Substitutions in a minibinder against the transcriptional regulator MraZ

The starting design was a 64-residue minibinder with this sequence: SNTQTIRYIKGPGMTDEDAIRRLIAIFGPDKVTVERLSEDTLLVVLEFINDKGEKGATLVYVEN

Its target was MraZ from Rhodobacterales, modelled as this chain: MSIPADFRRVLEAGDPAWADGLRPNLVLVYGGSDNRFLEGYTVEAAEERADKIALLPESNLKRRLVRQYVSKSIPIMIDPDGRLVIPQRHREMIGLELEANAVFVGTLATFQIWAEDAYEAYLDETEADDDLGFDLPSGTNPLDALDMVLDQQRAKREAG

Here is the predicted structure of the unmutated complex.
């Protein structure tokens, strides 16, 4: 299998910050209500979020965001051999055994770290809990609802 | 020492290039090697040189 030329260009460009011999930190957030994963941020992403929170006026919302995303967070260094080591307390929280596999899940602006069996169970759970967002009459084929959903989406765009 | 292996599942709308950039930002490797294993799986090898000059690696399987 050949490597596409686009990937080679990305590698050659490199990130100038780590070219200075400094290993970047990452930030793990454990303050969410779901204890099955840790939410990970690059340092840059964590700083951007902290700046946005700081702009909020004093409020219950601001206090909750500080508690969840700033107070309940931990910086992590990648060790000199290139290993990401999660502290024991936080590994235990998400059910990650020492020799178990971790799964990273890339999200829009962040990523999540799961124990592999927990992630697979989550996938099975969400598949079993399908929710169309509205009730169908008994015996209705979900494909018959397709036009209803598309018409609903079109009406919303035209009203806006 | 043992090589760390990680699965990285791309979320909706993420490209292979997005995943590689994020992995570089997370791990700060000294060298990156990329190999397409299949239509659905990309192997990204993140190489590190410690203060004794010894090489380490983290292997990341980037999946759709």
């Amino acid at each position: 299998m050949s490597i596409p030329a686009d990937f080679r260009r990305v590698l050659e460009a490199g990130d100038p910050a780590w070219a200075d011999g400094l290993r970047p930190n990452l930030v793990l957030v454990y303050g969410g209500s779901d204890n099955r994963f840790l939410e990970g941020y690059t340092v840059e992403a964590a700083e951007e979020r902290a700046d946005k929170i700081a702009l909020l006026p004093e409020s219950n919302l601001k206090r909750r965001l500080v508690r969840q995303y700033v107070s309940k967070s931990i910086p992590i260094m990648i060790d000199p051999d290139g290993r990401l080591v999660i502290p024991q307390r936080h590994r235990e929280m998400i059910g990650l055994e020492l020799e178990a596999n971790a799964v990273f899940v890339g999200t829009l602006a962040t990523f999540q770290i799961w124990a592999e069996d927990a992630y697979e169970a989550y996938l099975d759970e969400t598949e079993a809990d399908d929710d169309l967002g509205f009730d169908l009459p008994s015996g209705t084929n979900p494909l018959d609802a397709l036009d209803m959903v598309l018409d609903q989406q079109r009406a919303k765009r035209e009203a806006g | 020492s043992n090589t760390q292996t990680i699965r990285y599942i791309k979320g909706p709308g993420m490209t292979d290039e997005d995943a590689i950039r994020r992995l570089i930002a997370i791990f700060g490797p000294d060298k990156v090697t990329v190999e397409r294993l299949s239509e659905d799986t990309l192997l990204v090898v993140l190489e590190f040189i410690n203060d004794k000059g010894e090489k380490g690696a983290t292997l990341v399987y980037v999946e759709n």

The binder's first strand paired with the target, with backbone hydrogen bonds from R7, I9 and the following loop residue G11 to target F104 and G106. On the binder helix, I26 met target F111, and F27 lay among target I78, L84 and F104. Binder strands 3 and 4 reached the target's P80–G82 loop.

All structures and changes in binding described here came from computation, not experiment. Each step made substitutions in the template, the best binder up to that point.

1. R22Q+E39D+L43K increased predicted affinity and became the template. On the helix, R22 had hydrogen-bonded to the backbone of target T107, L108 and T110. The shorter, neutral glutamine kept the T110 bond and also rested against target F111. Binder positions 39 and 43 made no lasting contact before or after, which suggested a role for Q22, but no substitution was tested alone.

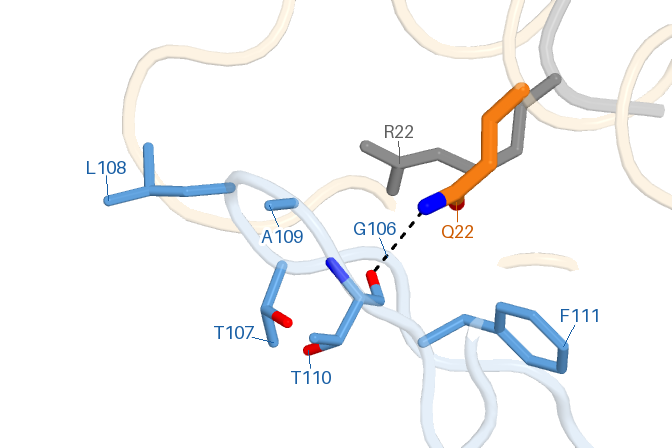
R22Q beside target G106–F111, with the old side chain in gray, the new one in orange and target residues in blue. These views use one predicted model apiece and draw its polar contacts as dashes; the discussion ignores those that don't recur across predictions.

2. R36Y left predicted affinity about the same and was not kept. The arginine on strand 2 had no steady partner on the target, and the tyrosine only grazed target M1, consistent with a peripheral position.

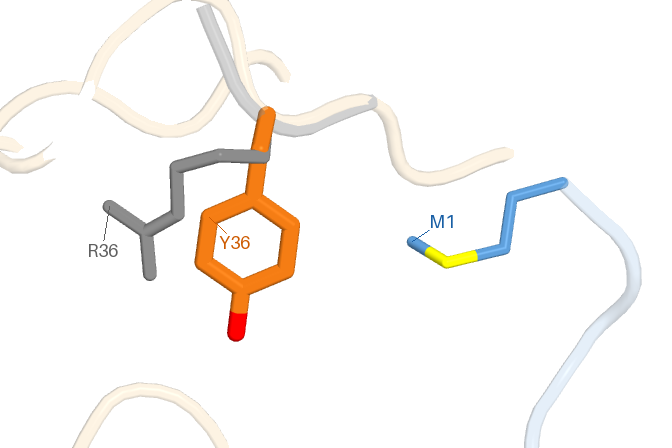
R36Y near target M1, with the old binder overlaid on the new pose.

3. N2T+Y8I+N50L gave a far poorer predicted binder and was discarded. T2 gained hydrogen bonding to target R83, but I8 retained only target F104, where the tyrosine had also covered G106. L50 stayed against target P80 and D81 but could not reproduce the asparagine's hydrogen bond to D81. The pose shifted, and either loss may have contributed.

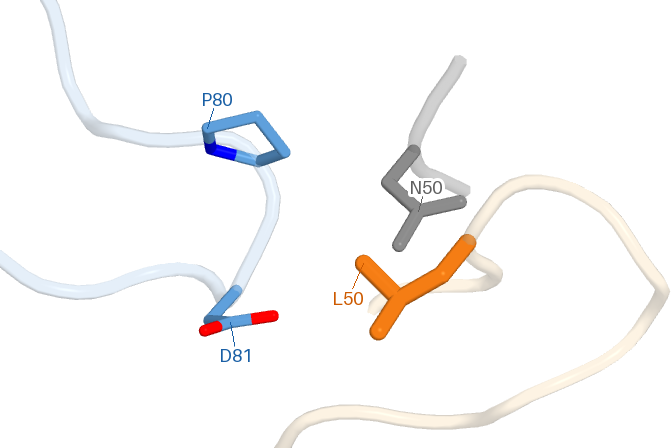
N50L beside target P80 and D81.

4. With Q22E+I26M+F48Y, predicted affinity decreased, and the template stood. E22 and Y48 kept their predecessors' partners, while M26 reached beyond target F111 to L26, Y41 and T42 in a shifted pose. These contacts did not explain the decline, although a carboxylate at binder position 22 might suit the nearby target backbone less well than an amide.

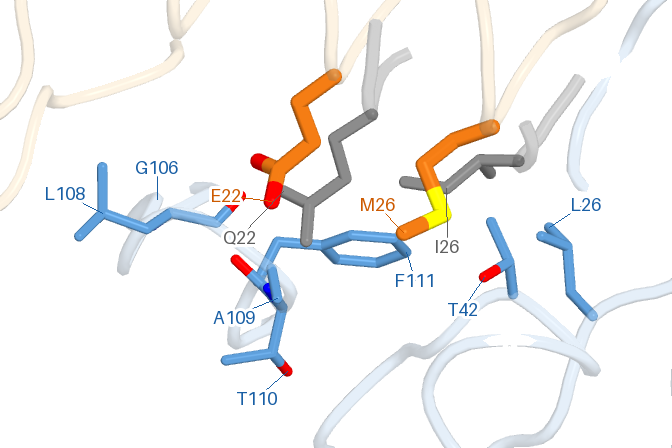
I26M and Q22E among target L26, T42, T110 and F111.

5. Q4E+I9W+I26L sharply decreased predicted affinity and was rejected. E4 added a salt bridge to target R83, W9 kept the strand pairing and added target V103, and binder L26 touched target L26 and T42 as well as F111. Such gains offered no clear reason for the result. The binder moved, possibly to accommodate the bulky tryptophan on its paired strand.

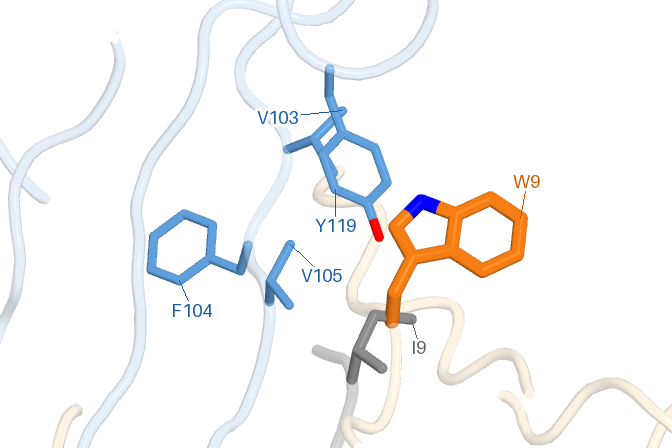
I9W with target V103, F104, V105 and Y119.

6. Q4N made little difference to predicted affinity, so the template was retained. The glutamine had lain against target R83, which the shorter amide hardly reached. As the pose shifted, contacts were traded elsewhere: binder D51 met target P80, while binder T58 lost its hydrogen bond to target G82.

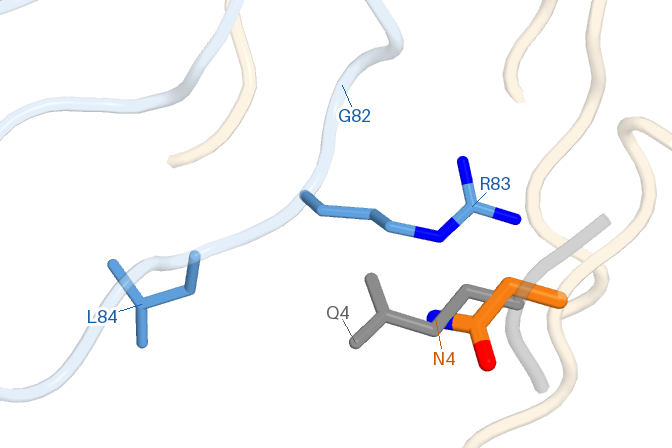
Q4N beside target G82, R83 and L84.

7. G56V produced a better predicted binder and was carried forward. Glycine on strand 4 had made no steady contact, whereas valine sat against target D81. The added side chain plausibly filled space beside that loop, and its β-branching may also have steadied the strand. Among other changes, binder M14 gained target L108 and binder D51 gained target P80, although both contacts had appeared in step 6 without net benefit.

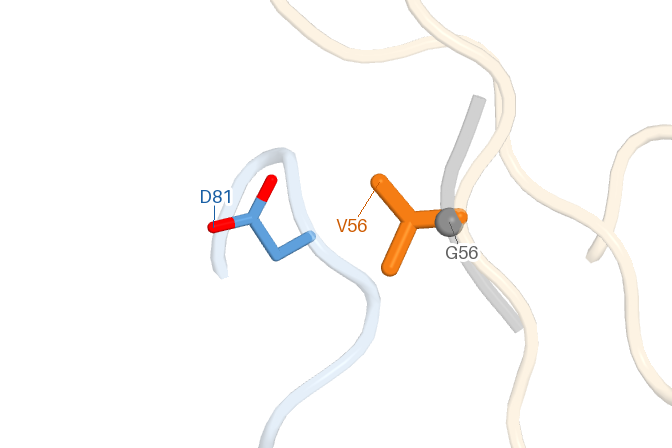
G56V next to target D81, with the old binder overlaid on the new pose.

8. P12Y+I20N+F27S was a far poorer predicted binder and was dropped. In the template, P12 had skimmed target D135 and L136, I20 had met target I3, and F27 had lain against target I78 and F104. The variant could not be placed reliably, so its contacts were unknown. Making two hydrophobic helix residues polar could have damaged the interface, the fold or both.

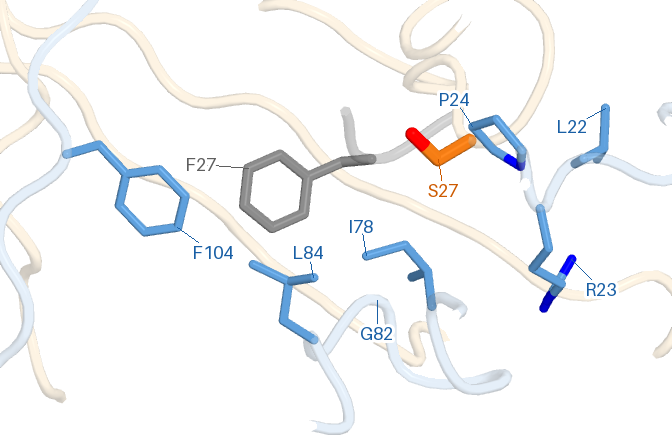
F27S near target I78, L84 and F104, with the variant superimposed on the template's pose.

9. Predicted affinity was essentially unchanged by F27W, which was not adopted. Tryptophan preserved the contacts with target I78 and F104, added L84 and hydrogen-bonded to the G82 backbone. However, the pose shifted, and binder I9, F48 and N50 lost packing against target V105, D81 and P80, respectively, perhaps cancelling the gains.

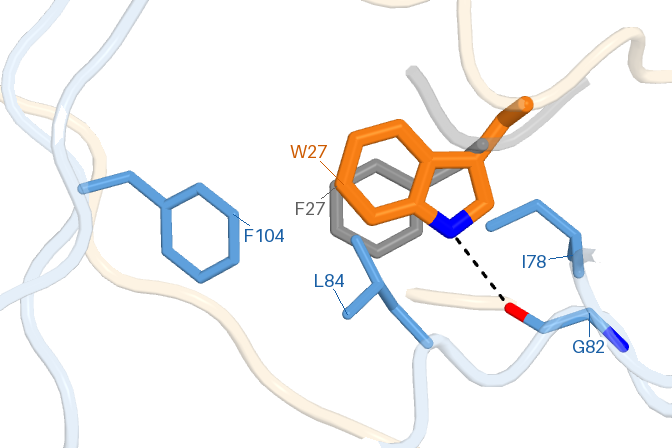
F27W among target I78, G82, L84 and F104.

10. Q22L+A25R+F48Y decreased predicted affinity and was set aside. Leucine gave up the glutamine's hydrogen bonds to the backbone of target T107 and T110 and only brushed F111. R25 formed a salt bridge with target E44 that alanine could not, and Y48 exchanged target D81 for I78 as the binder moved. The lost hydrogen bonds were a plausible cost, though not one tested separately.

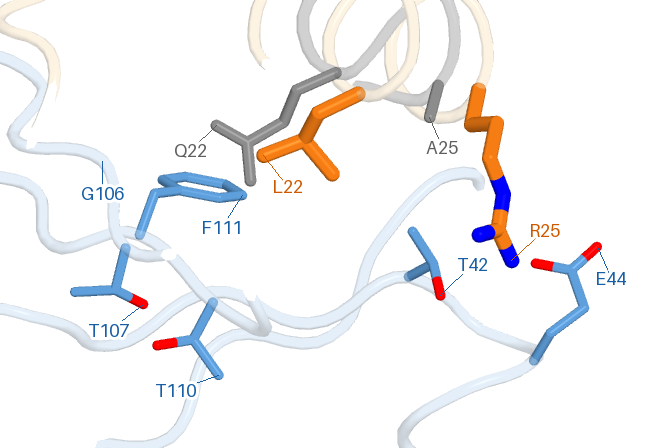
Q22L and A25R with target T42, E44, T107, T110 and F111.

11. D30Y caused a large decrease in predicted affinity and was rejected. Although D30 had formed a salt bridge with target R23 in the starting design, it had no steady target contact in the template, and the variant's placement was uncertain. Contacts therefore did not account for the loss. The aspartate may have supported the binder's own structure at strand 2.

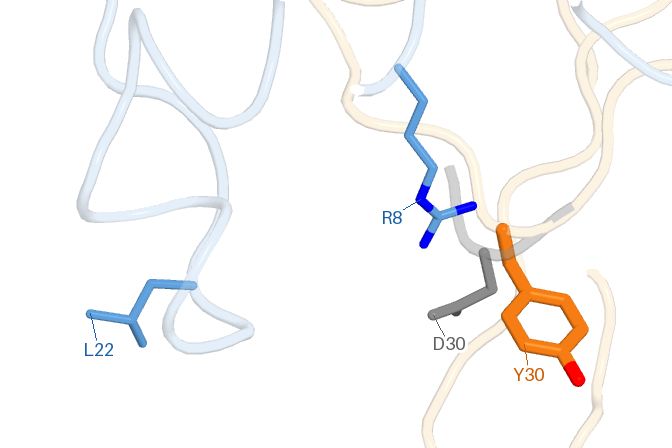
D30Y with target R8 and L22.

12. A25E+D40N+K55I was about as good a predicted binder as the template, which stayed in place. In a shifted pose, E25 leaned on target M1, whereas alanine had lightly touched target P24 and L26. Binder positions 40 and 55 had no stable contacts in either form, which may explain their apparent tolerance.

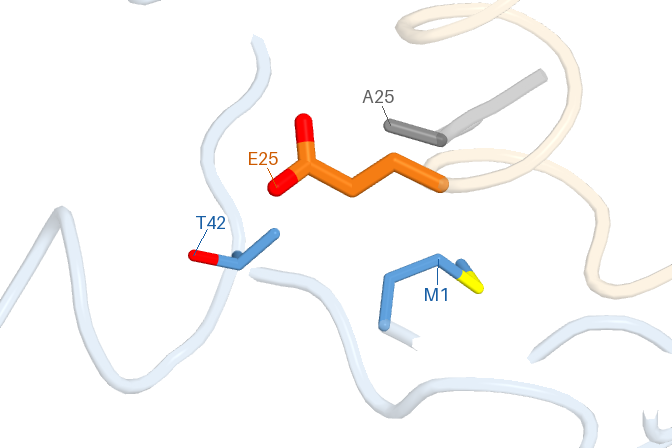
A25E with target M1 and T42.

13. Y8H yielded a poorer predicted binder and was not retained. Histidine still met target F104 but lost G106, as isoleucine had in step 3. This single substitution suggested that the longer tyrosine was useful because it spanned both residues of the target strand.

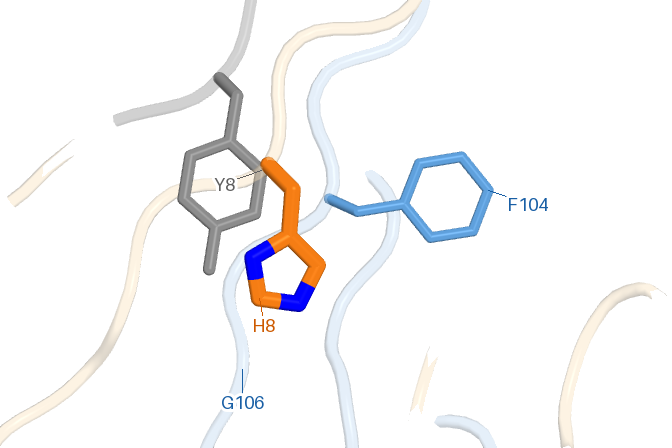
Y8H beside target F104 and G106.

14. After P12S, predicted affinity held roughly steady, and the template remained. Serine lost the loop proline's glancing contacts with target D135 and L136, which apparently contributed little.

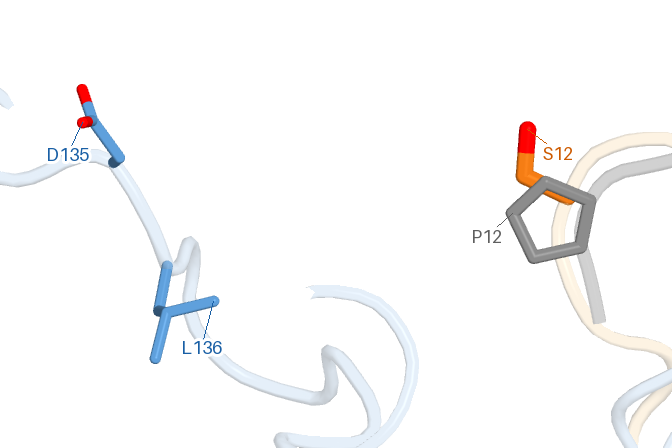
P12S near target D135 and L136.

15. K10Y+R21E+V34D greatly decreased predicted affinity and was discarded. K10 had only brushed target G106, and R21 and V34 had no persistent target partners. No reliable pose emerged for the variant, leaving the cause unresolved. One possibility was disruption of the fold, since aspartate suits a strand much less well than valine.

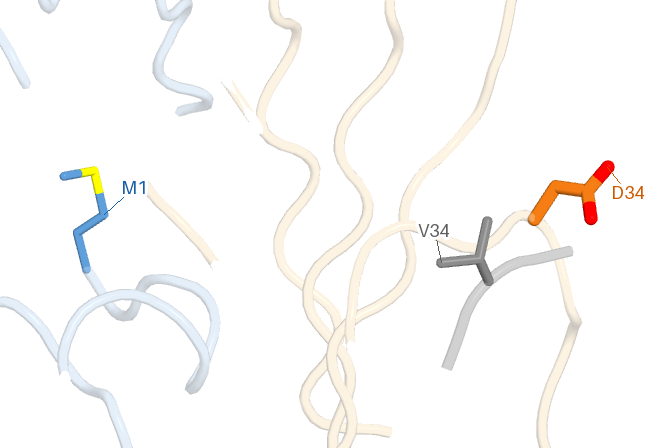
V34D with target M1.

16. Q4N, now tried with V56 present, again left predicted affinity about level and was not kept. Contact with target R83 became marginal, as in step 6, suggesting that close packing there was dispensable.

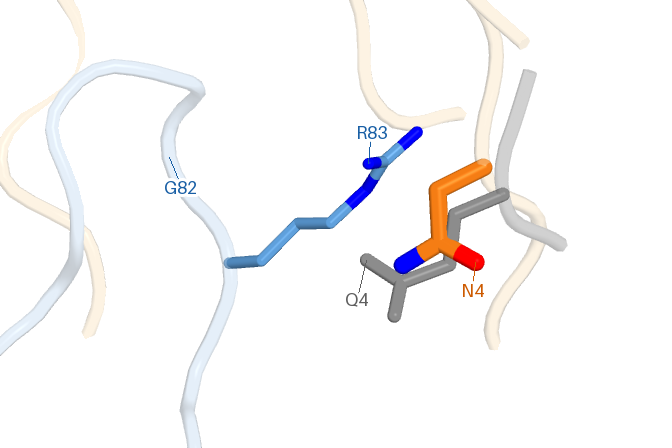
Q4N beside target G82 and R83.

The best design was the template from step 7, carrying R22Q+E39D+L43K+G56V. It was a far better predicted binder than the start, and its interface was modelled with confidence.

Final sequence: SNTQTIRYIKGPGMTDEDAIRQLIAIFGPDKVTVERLSDDTLKVVLEFINDKGEKVATLVYVEN

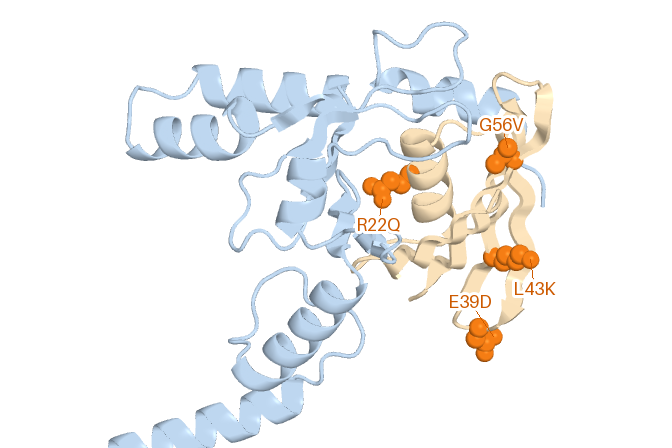
The final complex, with the target in pale blue, the binder in pale orange and side chains that differ from the start as orange spheres.

Overall, the predictions favored a binder whose backbone at positions 7, 9 and 11 paired with target F104 and G106. Around this pairing, binder R7 supplied a positive charge for target E116 and E120, tyrosine at position 8 covered the target strand, and I9 met target V105 and Y119. On the helix, they favored a neutral amide at position 22 for the backbone of target T107 and T110, a hydrophobic residue at 26 for target F111, and phenylalanine or tryptophan at 27 for target I78 and F104. The target's P80–G82 loop was served by an aromatic residue at binder position 48, a hydrogen-bonding amide at 50 and valine at 56. Single substitutions supported Y8, D30 and V56 most directly, while positions 4, 12 and 36 tolerated the changes tried.

The predictions disfavored histidine at position 8 and tyrosine at 30. Less certainly, because they came in combinations, the changes to avoid included tryptophan at 9, polar residues at 20 and 27, loss of the amides at 22 and 50, and aspartate at 34. Extra contacts accompanied by a shift in pose brought no predicted gain.